Researcher: The target is an ABC transporter substrate-binding protein from Pseudomonadota.

Target sequence: MQLNRRHFHALAGAAASAAALAPWLDARAQTASLDALHEAARKEGELTWYIVYLPSEDAELMSRTFTARYPGVKVNVVRTTAQVAFQRLNQDLKARTANCDVFSSTDIAHYLDLKKRKLLARYVPAASATMDKRLQNLDPDGYYHVASVAMVGLVYNTQKVKAADAPKSWNDLVDPKWRGLASVGHPGFSGFVGVWAIEMRKLYGDGWFKKLAANKPQVGRSIIDTVTTVTSGERSIGAGPINLAAMMADKGNPLAIVAPKEGPVLMLSPSAIMANAPHPNASKLFMEWLLGSEDVDKLSIERFGVPKRAGAKPRPGVLGLDDSKTALRPDPQESVDGVPEVIDLWRDAFGV

Starting binder: MEYIEELKEKYKDEFQEEMLKLARKKGMKSIGDLLNASFSLKGQLSEVVPSFMDKIAKEYPTLSEIEIEAVIYKLLDEAAEYLESKGFKKVKDK

The two are predicted to dock like this:
């Protein structure tokens, strides 16, 4: 903190010189910091990673890739689901045992709870600054960070809809032109759809759900149902996960993806270091790698995922963060508080 | 997504049995209340849905959580029909 309010003019020349060299100094300092973290992590020898948002096979590949990059640090993968992982954390804390170093889950409410209870370590990886700006500062206090991102966008059946006629806006879902032709999910059955419904409410207000219901969409319980219903041609357009739609299109199915002009909805999966992590330096090193490594983005891209690094491109045909000027980024607290409200609005509009 | 149907069939009988056990243990008469309890995270009151999600995650290392969720929702649909056949009601009679 160089100038609290003093003679910033006298320091402008020195600041300009330091600013000109800052990128080089930051790179050297980060390399030295990572080398020091690696040495400290090697003395710890391992970390235990609770991981929810990856299939076990992918998490094990991530683990091996990390250890290849940072020899001497083993990653013990514990793949489970969000609710079981949270239950285990609470049981361990009650028993005063520490089995988890890094917690990577899909349920943001658990992070709000753990942070409030002071059960997360505060650590801001230097690598977080290399991520796309829309992914930075998920928690402004530095306790949890975006480790994985998925996107919900518009999809259409290319045998039923010409590209020139494709939907371009979230509001097209309530356009009478699509009456009886759209597919969406039910916010009471899927957290992705719950978050999506909150973002639609923010864009268009409470009354929008009655307009949507009047448009007679097919309502699935799983977000996968939306994509499969559009793929089969039972419906012509829908709201669904971009990576699944892209993967199905890559296999020759008649699907195309549209970045809505208001932006895709970001589905953010956090990661955090436990306050009682048995291997705190290995945990810090792993967070640096997880958030900032080209290795992690390459693995994500190969799986039709969204890369996190600023300027990184997804696979052709997959939406990336740069494919829209805006993105609908859910606020953690709003997501937790708003889901019951949008479920009530949905039930009022749809009768279910 | 034919494999989701196959997985639903694989777990169907066990899932329905566990849902019925939960209903008996809690003294519930409403399918809606039971379905809510099977999802509940409050005080960790129910273990049926999370337990099956974890079981499937362990047995099928290539599945994502979204795919496991899809299997669970199909299991819940059939469990609701099963419970209705056992005399449970869709809503409480109060």
């Amino acid at each position: 903190m160089q100038l609290n309010r003093r003679h910033f003019h006298a320091l402008a020349g020195a600041a300009a010189s330091a600013a000109a060299l800052a990128p080089w100094l930051d790179a050297r300092a980060q390399t030295a910091s990572l080398d020091a973290l690696h040495e400290a992590a090697r003395k710890e020898g391992e970390l235990t990673w609770y991981i929810v948002y990856l299939p076990s096979e992918d998490a094990e590949l991530m683990s091996r890739t990390f250890t290849a990059r940072y020899p001497g640090v083993k990653v013990n993968v514990v793949r489970t689901t969000a609710q079981v992982a949270f239950q285990r954390l609470n049981q361990d804390l009650k028993a005063r045992t520490a089995n988890c170093d890094v917690f990577s889950s899909t349920d943001i409410a658990h992070y709000l709870d753990l942070k409030k209870r002071k059960l997360l370590a505060r650590y801001v990886p230097a690598a977080s600054a290399t991520m796309d700006k829309r992914l930075q500062n998920l928690d402004p206090d530095g306790y949890y960070h975006v480790a994985s991102v998925a996107m919900v966008g518009l999809v259409y059946n290319t045998q039923k809809v010409k590209a020139a006629d494709a939907p371009k806006s979230w509001n097209d879902l309530v356009d009478p032109k699509w009456r009886g032709l759209a597919s969406v999910g039910h916010p009471g059955f899927s957290g992705f759809v719950g978050v999506w419904a909150i973002e639609m409410r923010k864009l268009y207000g409470d009354g929008w759900f009655k307009k949507l219901a009047a448009n007679k969409p097919q309502v699935g319980r799983s977000i996968i149902d939306t994509v499969t219903t559009v793929t089969s041609g039972e419906r012509s357009i829908g709201a669904g996960p971009i990576n699944l739609a892209a993967m199905m299109a890559d296999k020759g199915n008649p699907l195309a993806i549209v970045a809505p002009k208001e932006g895709p909805v970001l589905m953010l999966s956090p990661s955090a270091i436990m306050a009682n992590a048995p291997h705190p330096n290995a945990s810090k090193l792993f967070m640096e790698w997880l958030l900032g490594s080209e290795d992690v983005d390459k693995l994500s891209i190969e799986r039709f995922g969204v890369p996190k690094r600023a300027g990184a491109k997804p696979r052709p045909g997959v939406l990336g963060l740069d494919d829209s000027k805006t993105a609908l980024r859910p606020d953690p607290q709003e997501s937790v508080d708003g889901v019951p409200e949008v479920i009530d609005l949905w039930r009022d509009a749809f009768g279910v | 997504m034919e494999y989701i149907e196959e997985l639903k069939e694989k777990y169907k009988d066990e899932f329905q049995e566990e849902m019925l056990k939960l209903a008996r243990k809690k003294g519930m008469k409403s399918i809606g209340d039971l379905l809510n309890a099977s999802f509940s995270l409050k005080g960790q009151l129910s273990e049926v849905v999370p337990s099956f999600m974890d079981k499937i995650a362990k047995e099928y290392p290539t599945l994502s959580e979204i795919e496991i969720e899809a299997v669970i929702y199909k299991l819940l649909d059939e469990a609701a029909e099963y419970l209705e056949s056992k005399g449970f009601k869709k809503v409480k009679d109060k």

Modeller: Every structure and binding outcome here is a computed prediction, not a measurement.

Researcher: What does Asp54Ser+Glu69Asn do to the binder?

Modeller: It comes out behind the starting design in the prediction, with no reliable placement on the target. Binder Asp54, in helix 3, had hydrogen-bonded to target Thr80 and rested against Val84, while Glu69 only grazed target Ser190. The shorter serine may not reach Thr80, though both swaps also remove a negative charge.

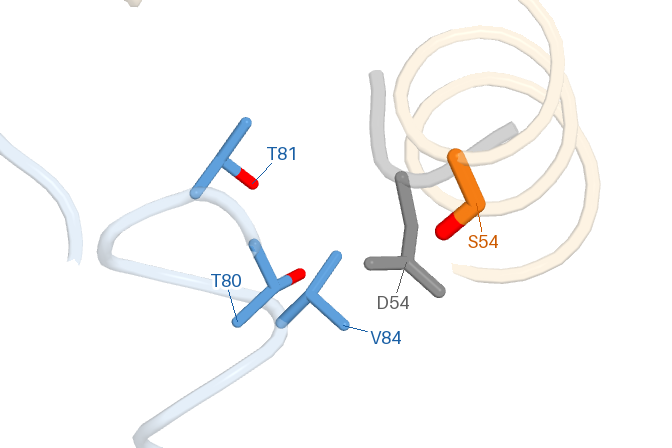
Asp54Ser beside target Thr80, Thr81 and Val84, with the old side chain gray, the new one orange and target residues blue. Only one of the repeated predictions is pictured each time, with dashes for its possible hydrogen bonds; the description keeps to bonds found in a majority of the models.

Researcher: What about Leu41Asn+Ile66Asp+Ala70Asp+Tyr73Phe?

Modeller: Predicted affinity decreases, and the binding position becomes uncertain. Binder Leu41 had lain against target Gln83, and Tyr73 had hydrogen-bonded to the target's Phe189 backbone. On helix 4, Ile66 met target Phe192 and Ile224, with Ala70 at the edge of that patch. Putting aspartates against this greasy surface is a plausible cost, but no swap is isolated.

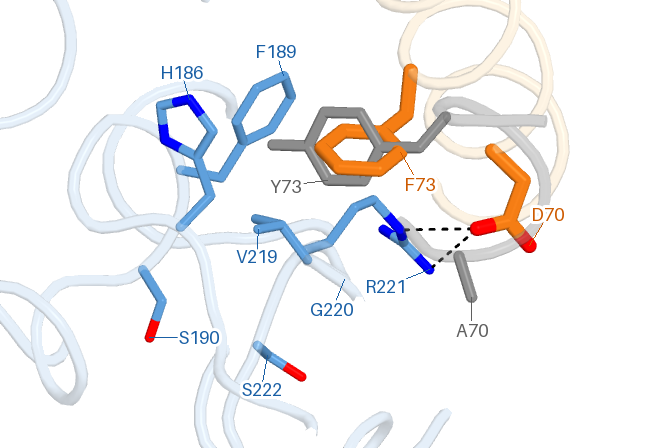
Tyr73Phe and Ala70Asp near target Phe189, Ser190, Arg221 and Ser222.

Researcher: And Leu63Met+Glu65Gly?

Modeller: That is expected to hurt, and no dependable complex emerges. Binder Leu63 bonded to target Arg79 through its backbone, which methionine could also do. Glu65, however, hydrogen-bonded to target Thr106 and the Ala82 backbone. Glycine has no side chain to do that and can loosen a helix, making it the likelier cause.

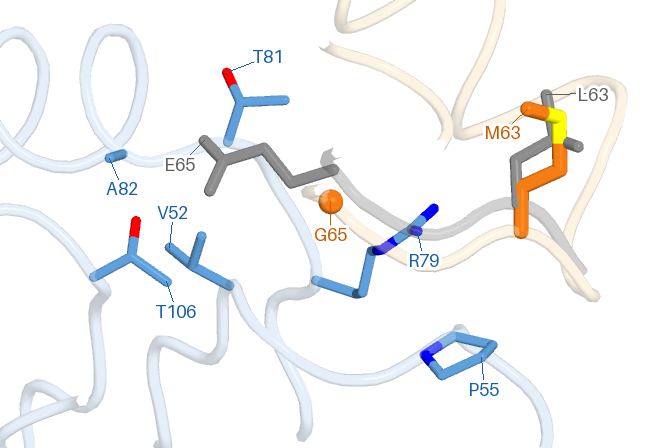
Glu65Gly and Leu63Met with target Arg79, Thr81, Ala82 and Thr106.

Researcher: How does Gln44Asn+Ile66Val fare?

Modeller: It is predicted to be harmless, with no clear gain, so the starting design remains the baseline. Binder Val66 meets target Phe192 and Ile224 as isoleucine did, suggesting that a slightly smaller branched hydrophobe suffices. Loop residue Asn44 adds only a glancing touch on target Gln87.

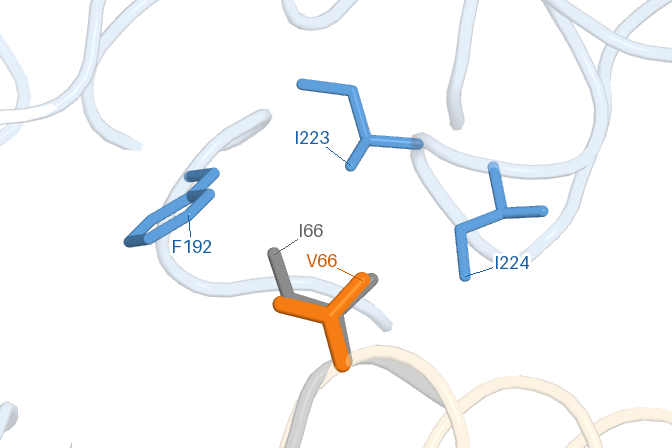
Ile66Val beside target Phe192, Ile223 and Ile224.

Researcher: What happens with Ser40Tyr+Leu41Lys in the binder's loop?

Modeller: This design is superior by the score and becomes the baseline. Ser40 had no lasting contact, whereas the tyrosine ring reaches target Ser190 and Gly191. Lys41 gives up leucine's contact with target Gln83 and sits near the similarly charged Arg347. I infer that the ring's added surface outweighs that repulsion.

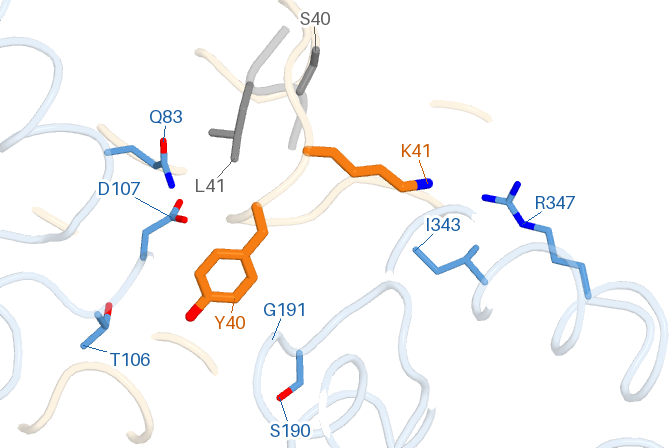
Ser40Tyr and Leu41Lys near target Gln83, Ser190, Gly191 and Arg347, with the old binder laid onto the new pose.

Researcher: What of Leu35Phe+Pro61Thr+Ser64Tyr+Ile68Asp?

Modeller: It falls far behind in the prediction and cannot be placed reliably. Binder Pro61 had made backbone hydrogen bonds with target Ser56 and Glu57, and its rigid ring may hold that loop in shape. The other replaced residues made only light contact: Leu35 with target Phe189 and Arg221, Ser64 with Pro55 and Arg79, and Ile68 with Arg79. Their effects cannot be separated.

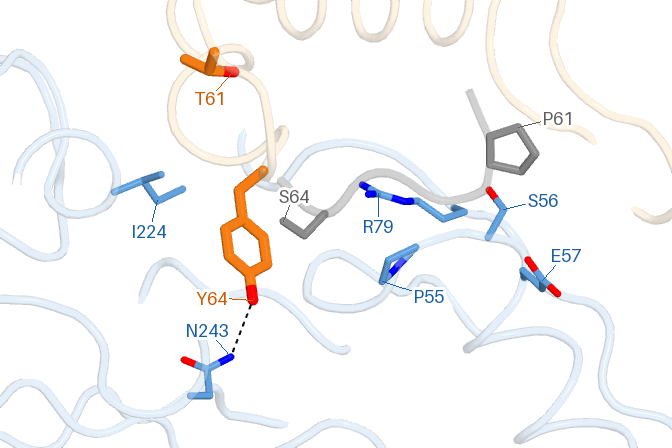
Ser64Tyr and Pro61Thr near target Pro55, Ser56, Glu57 and Arg79.

Researcher: And Phe39Thr+Tyr73Phe?

Modeller: Predicted affinity increases, and both swaps carry forward. Binder Phe73 loses tyrosine's hydrogen bond to the target's Phe189 backbone, but stays against Phe189 and Arg221 and also meets Ser222. The hydroxyl therefore looks dispensable. Thr39 loses a backbone bond to target Gln83, while binder Ala37 settles against target Gly188 and Phe189. That closer fit may explain the gain.

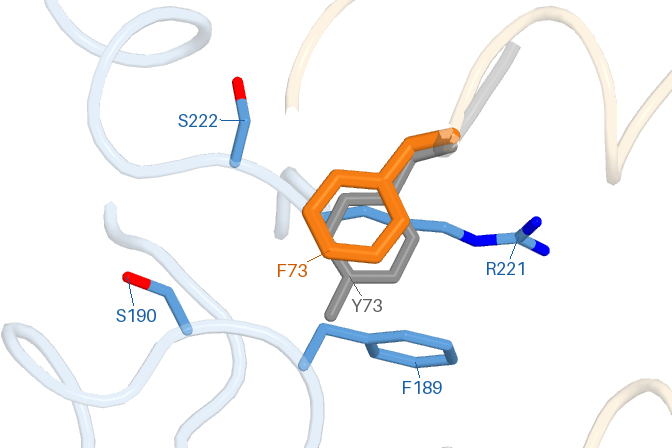
Tyr73Phe beside target Phe189, Ser190, Arg221 and Ser222.

Researcher: What does Met1Tyr+Ile4Val+Asn36Tyr+Ser38Gly do?

Modeller: It is predicted to be harmful. Binder Tyr1 retains methionine's contacts with target Ile224 and Leu244 but loses Thr228. Tyr36 merely brushes target Arg347, to which asparagine had hydrogen-bonded, and Val4 and Gly38 lose faint contacts. The binder shifts, taking its Ala37 and Tyr40 off target Phe189, so the cost may be spread widely.

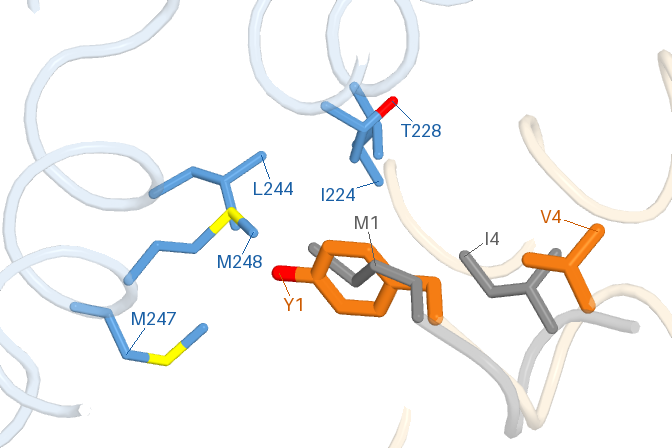
Met1Tyr and Ile4Val near target Ile224, Thr228, Leu244 and Met248.

Researcher: How about Ala57Val+Ser64Met?

Modeller: This comes out ahead in the prediction and is the new baseline. Binder Val57 rests against target Arg79 as alanine did. Met64 lies against target Pro55, which serine only skimmed, and a flexible nonpolar chain suits proline's ring. That may outweigh losing binder Asp54's bond to target Thr80 and Pro50's packing against Gln83. Binder Lys58 also leaves the similarly charged target Arg88, which could contribute.

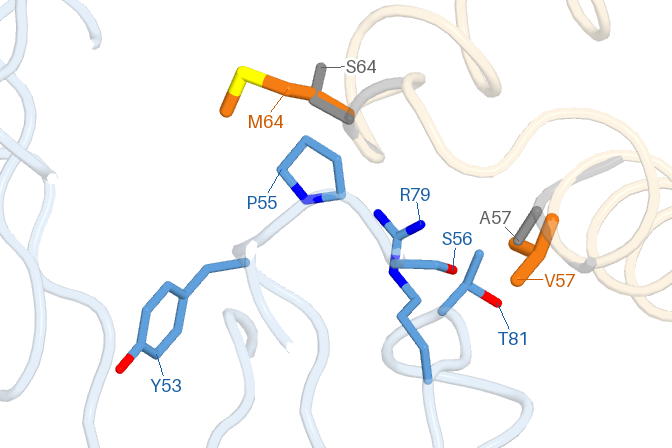
Ala57Val and Ser64Met near target Pro55, Arg79 and Thr81.

Researcher: And Leu35Phe+Leu63Tyr?

Modeller: The design is inferior by the score. The swapped residues' contacts do not explain why: binder Phe35 still grazes target Phe189 and Arg221, and Tyr63 keeps the backbone bond to Arg79. Elsewhere, binder Val57 gains contact with target Thr81, but Lys58 returns close to target Arg88, a possible source of repulsion.

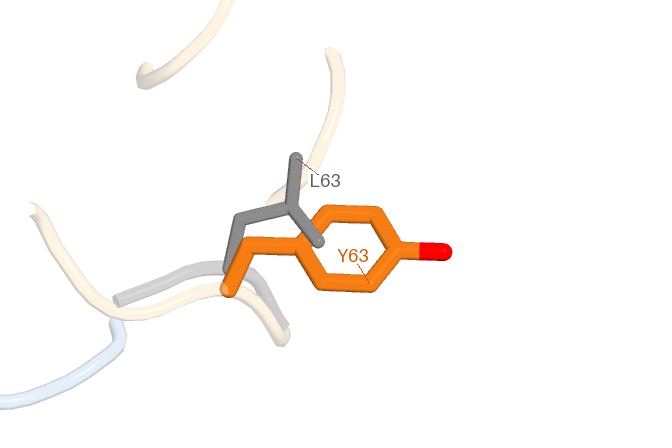
Leu63Tyr, with no target residue close enough to be drawn.

Researcher: What happens with Tyr40Arg+Pro50Tyr?

Modeller: Predicted affinity is about unchanged, so the baseline stays. Binder Tyr40 had lain against target Phe189 and bonded to its backbone. Arginine finds no stable partner, and binder Ala37 loses its contacts too. Meanwhile, Tyr50 on helix 3 covers target Gln83, Val84 and Gln87 more fully than proline did. A gain there may offset the loop's loss.

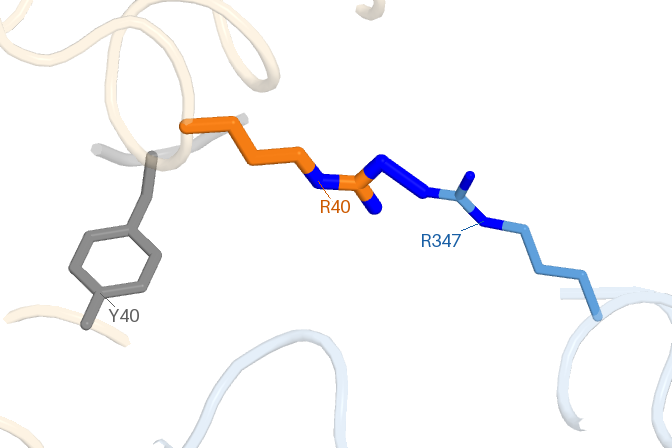
Tyr40Arg near target Arg347, with the old binder laid onto the new pose.

Researcher: What about Met1Asn+Asn36Met?

Modeller: That pair is expected to hurt. Binder Met1 spanned target Ile224, Thr228, Leu244 and Met248, a largely hydrophobic patch where the short, polar asparagine retains only Thr228. Met36 loses the hydrogen bond to target Arg347, and binder Ala37 leaves Gly188 and Phe189. Positions 1 and 36 have again changed together, so either could be responsible.

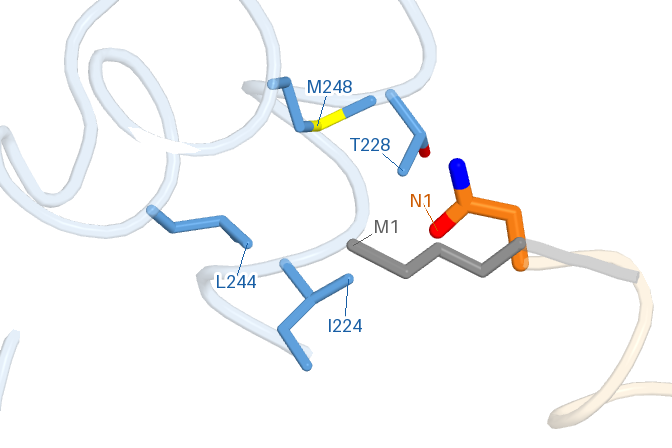
Met1Asn beside target Ile224, Thr228, Leu244 and Met248.

Researcher: And Ala37Trp+Leu63Met?

Modeller: It finishes level with the baseline in the prediction and is not kept. Binder Trp37 meets target Gly188 and Phe189 as alanine did, adding a backbone bond to Gly188, so the extra bulk apparently buys little. Met63 preserves the backbone bond to target Arg79. Its tolerance here strengthens the suspicion that Glu65Gly caused the earlier loss.

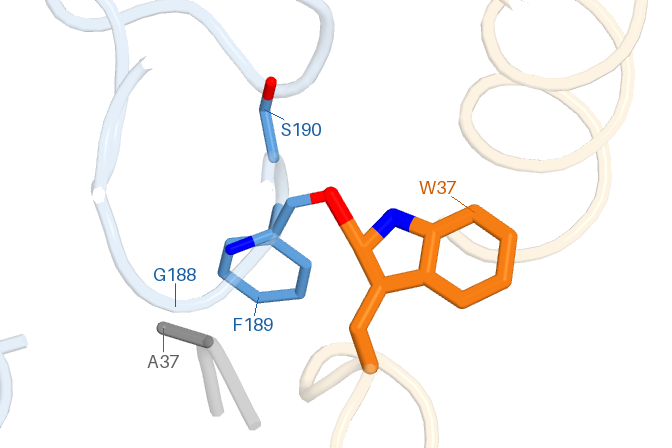
Ala37Trp near target Gly188, Phe189 and Ser190, with the old binder laid onto the new pose.

Researcher: How does Thr39Phe+Tyr40Ile+Pro61Lys+Ile66Met fare?

Modeller: Predicted affinity decreases sharply, and no trustworthy binding arrangement remains. Binder Thr39 had no steady contact, but Tyr40 engaged target Phe189, Pro61 bonded to the Ser56 and Glu57 backbone, and Ile66 met Ile224. Both designs that replace Pro61 fall far behind, which hints that its loop geometry matters, although each carries other swaps.

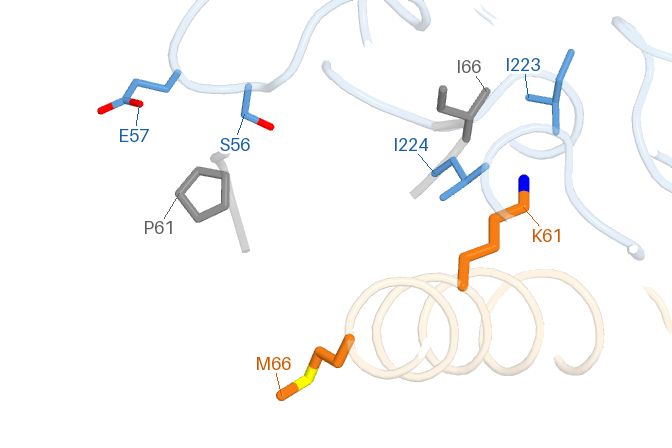
Ile66Met and Pro61Lys near target Ser56, Glu57, Ile223 and Ile224, with the variant laid onto the earlier design's pose.

Researcher: What does Ala37Ser+Lys41Leu+Pro50Leu+Val57Ala do?

Modeller: It is predicted to be helpful and becomes the baseline. The binder shifts, and its restored Leu41 reaches target Val339, whereas lysine had no steady partner. Leu50 fits against target Gln83 and Val84, and binder Leu45 joins it at Gln83. Binder Ala57 and Tyr60 form backbone bonds to target Arg79, and Asp54 regains Thr80. Ser37 gives up target Gly188 and Phe189. The new nonpolar contacts and hydrogen bonds probably act together.

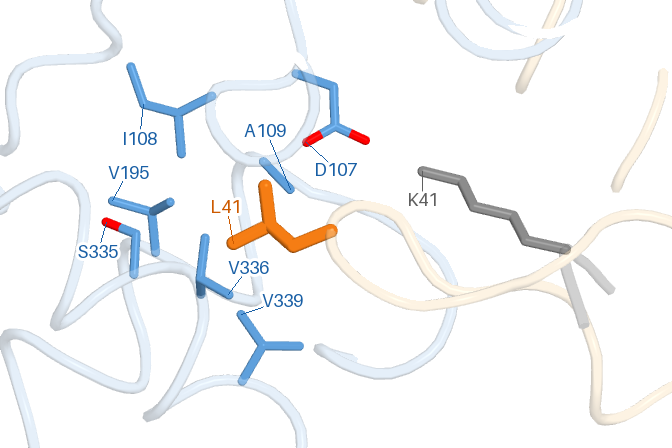
Lys41Leu near target Ala109, Val336 and Val339, with the old binder laid onto the new pose.

Researcher: And Leu41Glu+Leu50Ala?

Modeller: It comes out behind in the prediction. The binder's charged Glu41 loses target Val339, while the small Ala50 loses Gln83 and only skims Val84. The binder moves, bringing its Tyr40 against Gln83 but breaking the backbone bonds from Ala57 and Tyr60 to target Arg79. This suggests that one or both leucines help seat it.

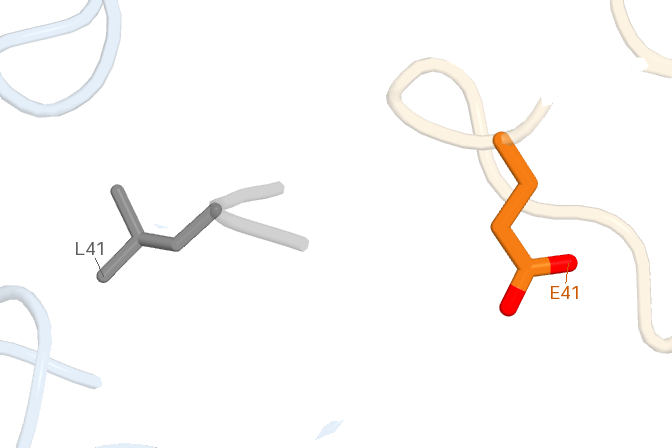
Leu41Glu, with the old binder laid onto the new pose and no target residue close enough to be drawn.

Researcher: Which design is best overall?

Modeller: The one produced by Ala37Ser+Lys41Leu+Pro50Leu+Val57Ala. It is far ahead of the start in the prediction, with a confidently modelled interface. Its net changes are Ala37Ser+Phe39Thr+Ser40Tyr+Pro50Leu+Ser64Met+Tyr73Phe.

Final binder: MEYIEELKEKYKDEFQEEMLKLARKKGMKSIGDLLNSSTYLKGQLSEVVLSFMDKIAKEYPTLMEIEIEAVIFKLLDEAAEYLESKGFKKVKDK

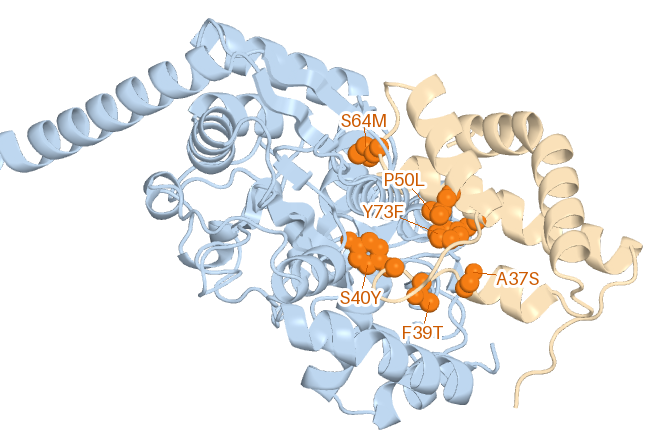
The whole final complex, with the target pale blue, the binder pale orange and side chains that differ from the start as orange spheres.

Researcher: So what does this target want from a binder?

Modeller: The predictions favor nonpolar side chains at several patches. Binder Met1 and a branched hydrophobe at 66 cover the area around target Ile224. Leu41 meets target Val339, Leu50 meets Gln83 and Val84, Met64 meets Pro55, and Phe73 lies against Phe189 and Arg221. Binder Tyr40 offers both a ring and hydrogen bonding, ending up against target Asp107 and Gly191 and bonded to the backbone of Thr106 and Asp107.

They also favor keeping the polar anchors: binder Asp54 to target Thr80, Glu65 to Thr106 and Ala82, and Asp77's salt bridge to Arg221. The binder's backbone from 57 to 63, including Pro61, bonds to target Arg79, Ser56 and Glu57.

The predictions argue against replacing Pro61, stripping Glu65's side chain, putting acids at 41 or 66, and using small side chains at 1 or 50. Extra bulk at 37 or 63 shows no benefit. Because these swaps all come in groups, each single-position preference remains an inference.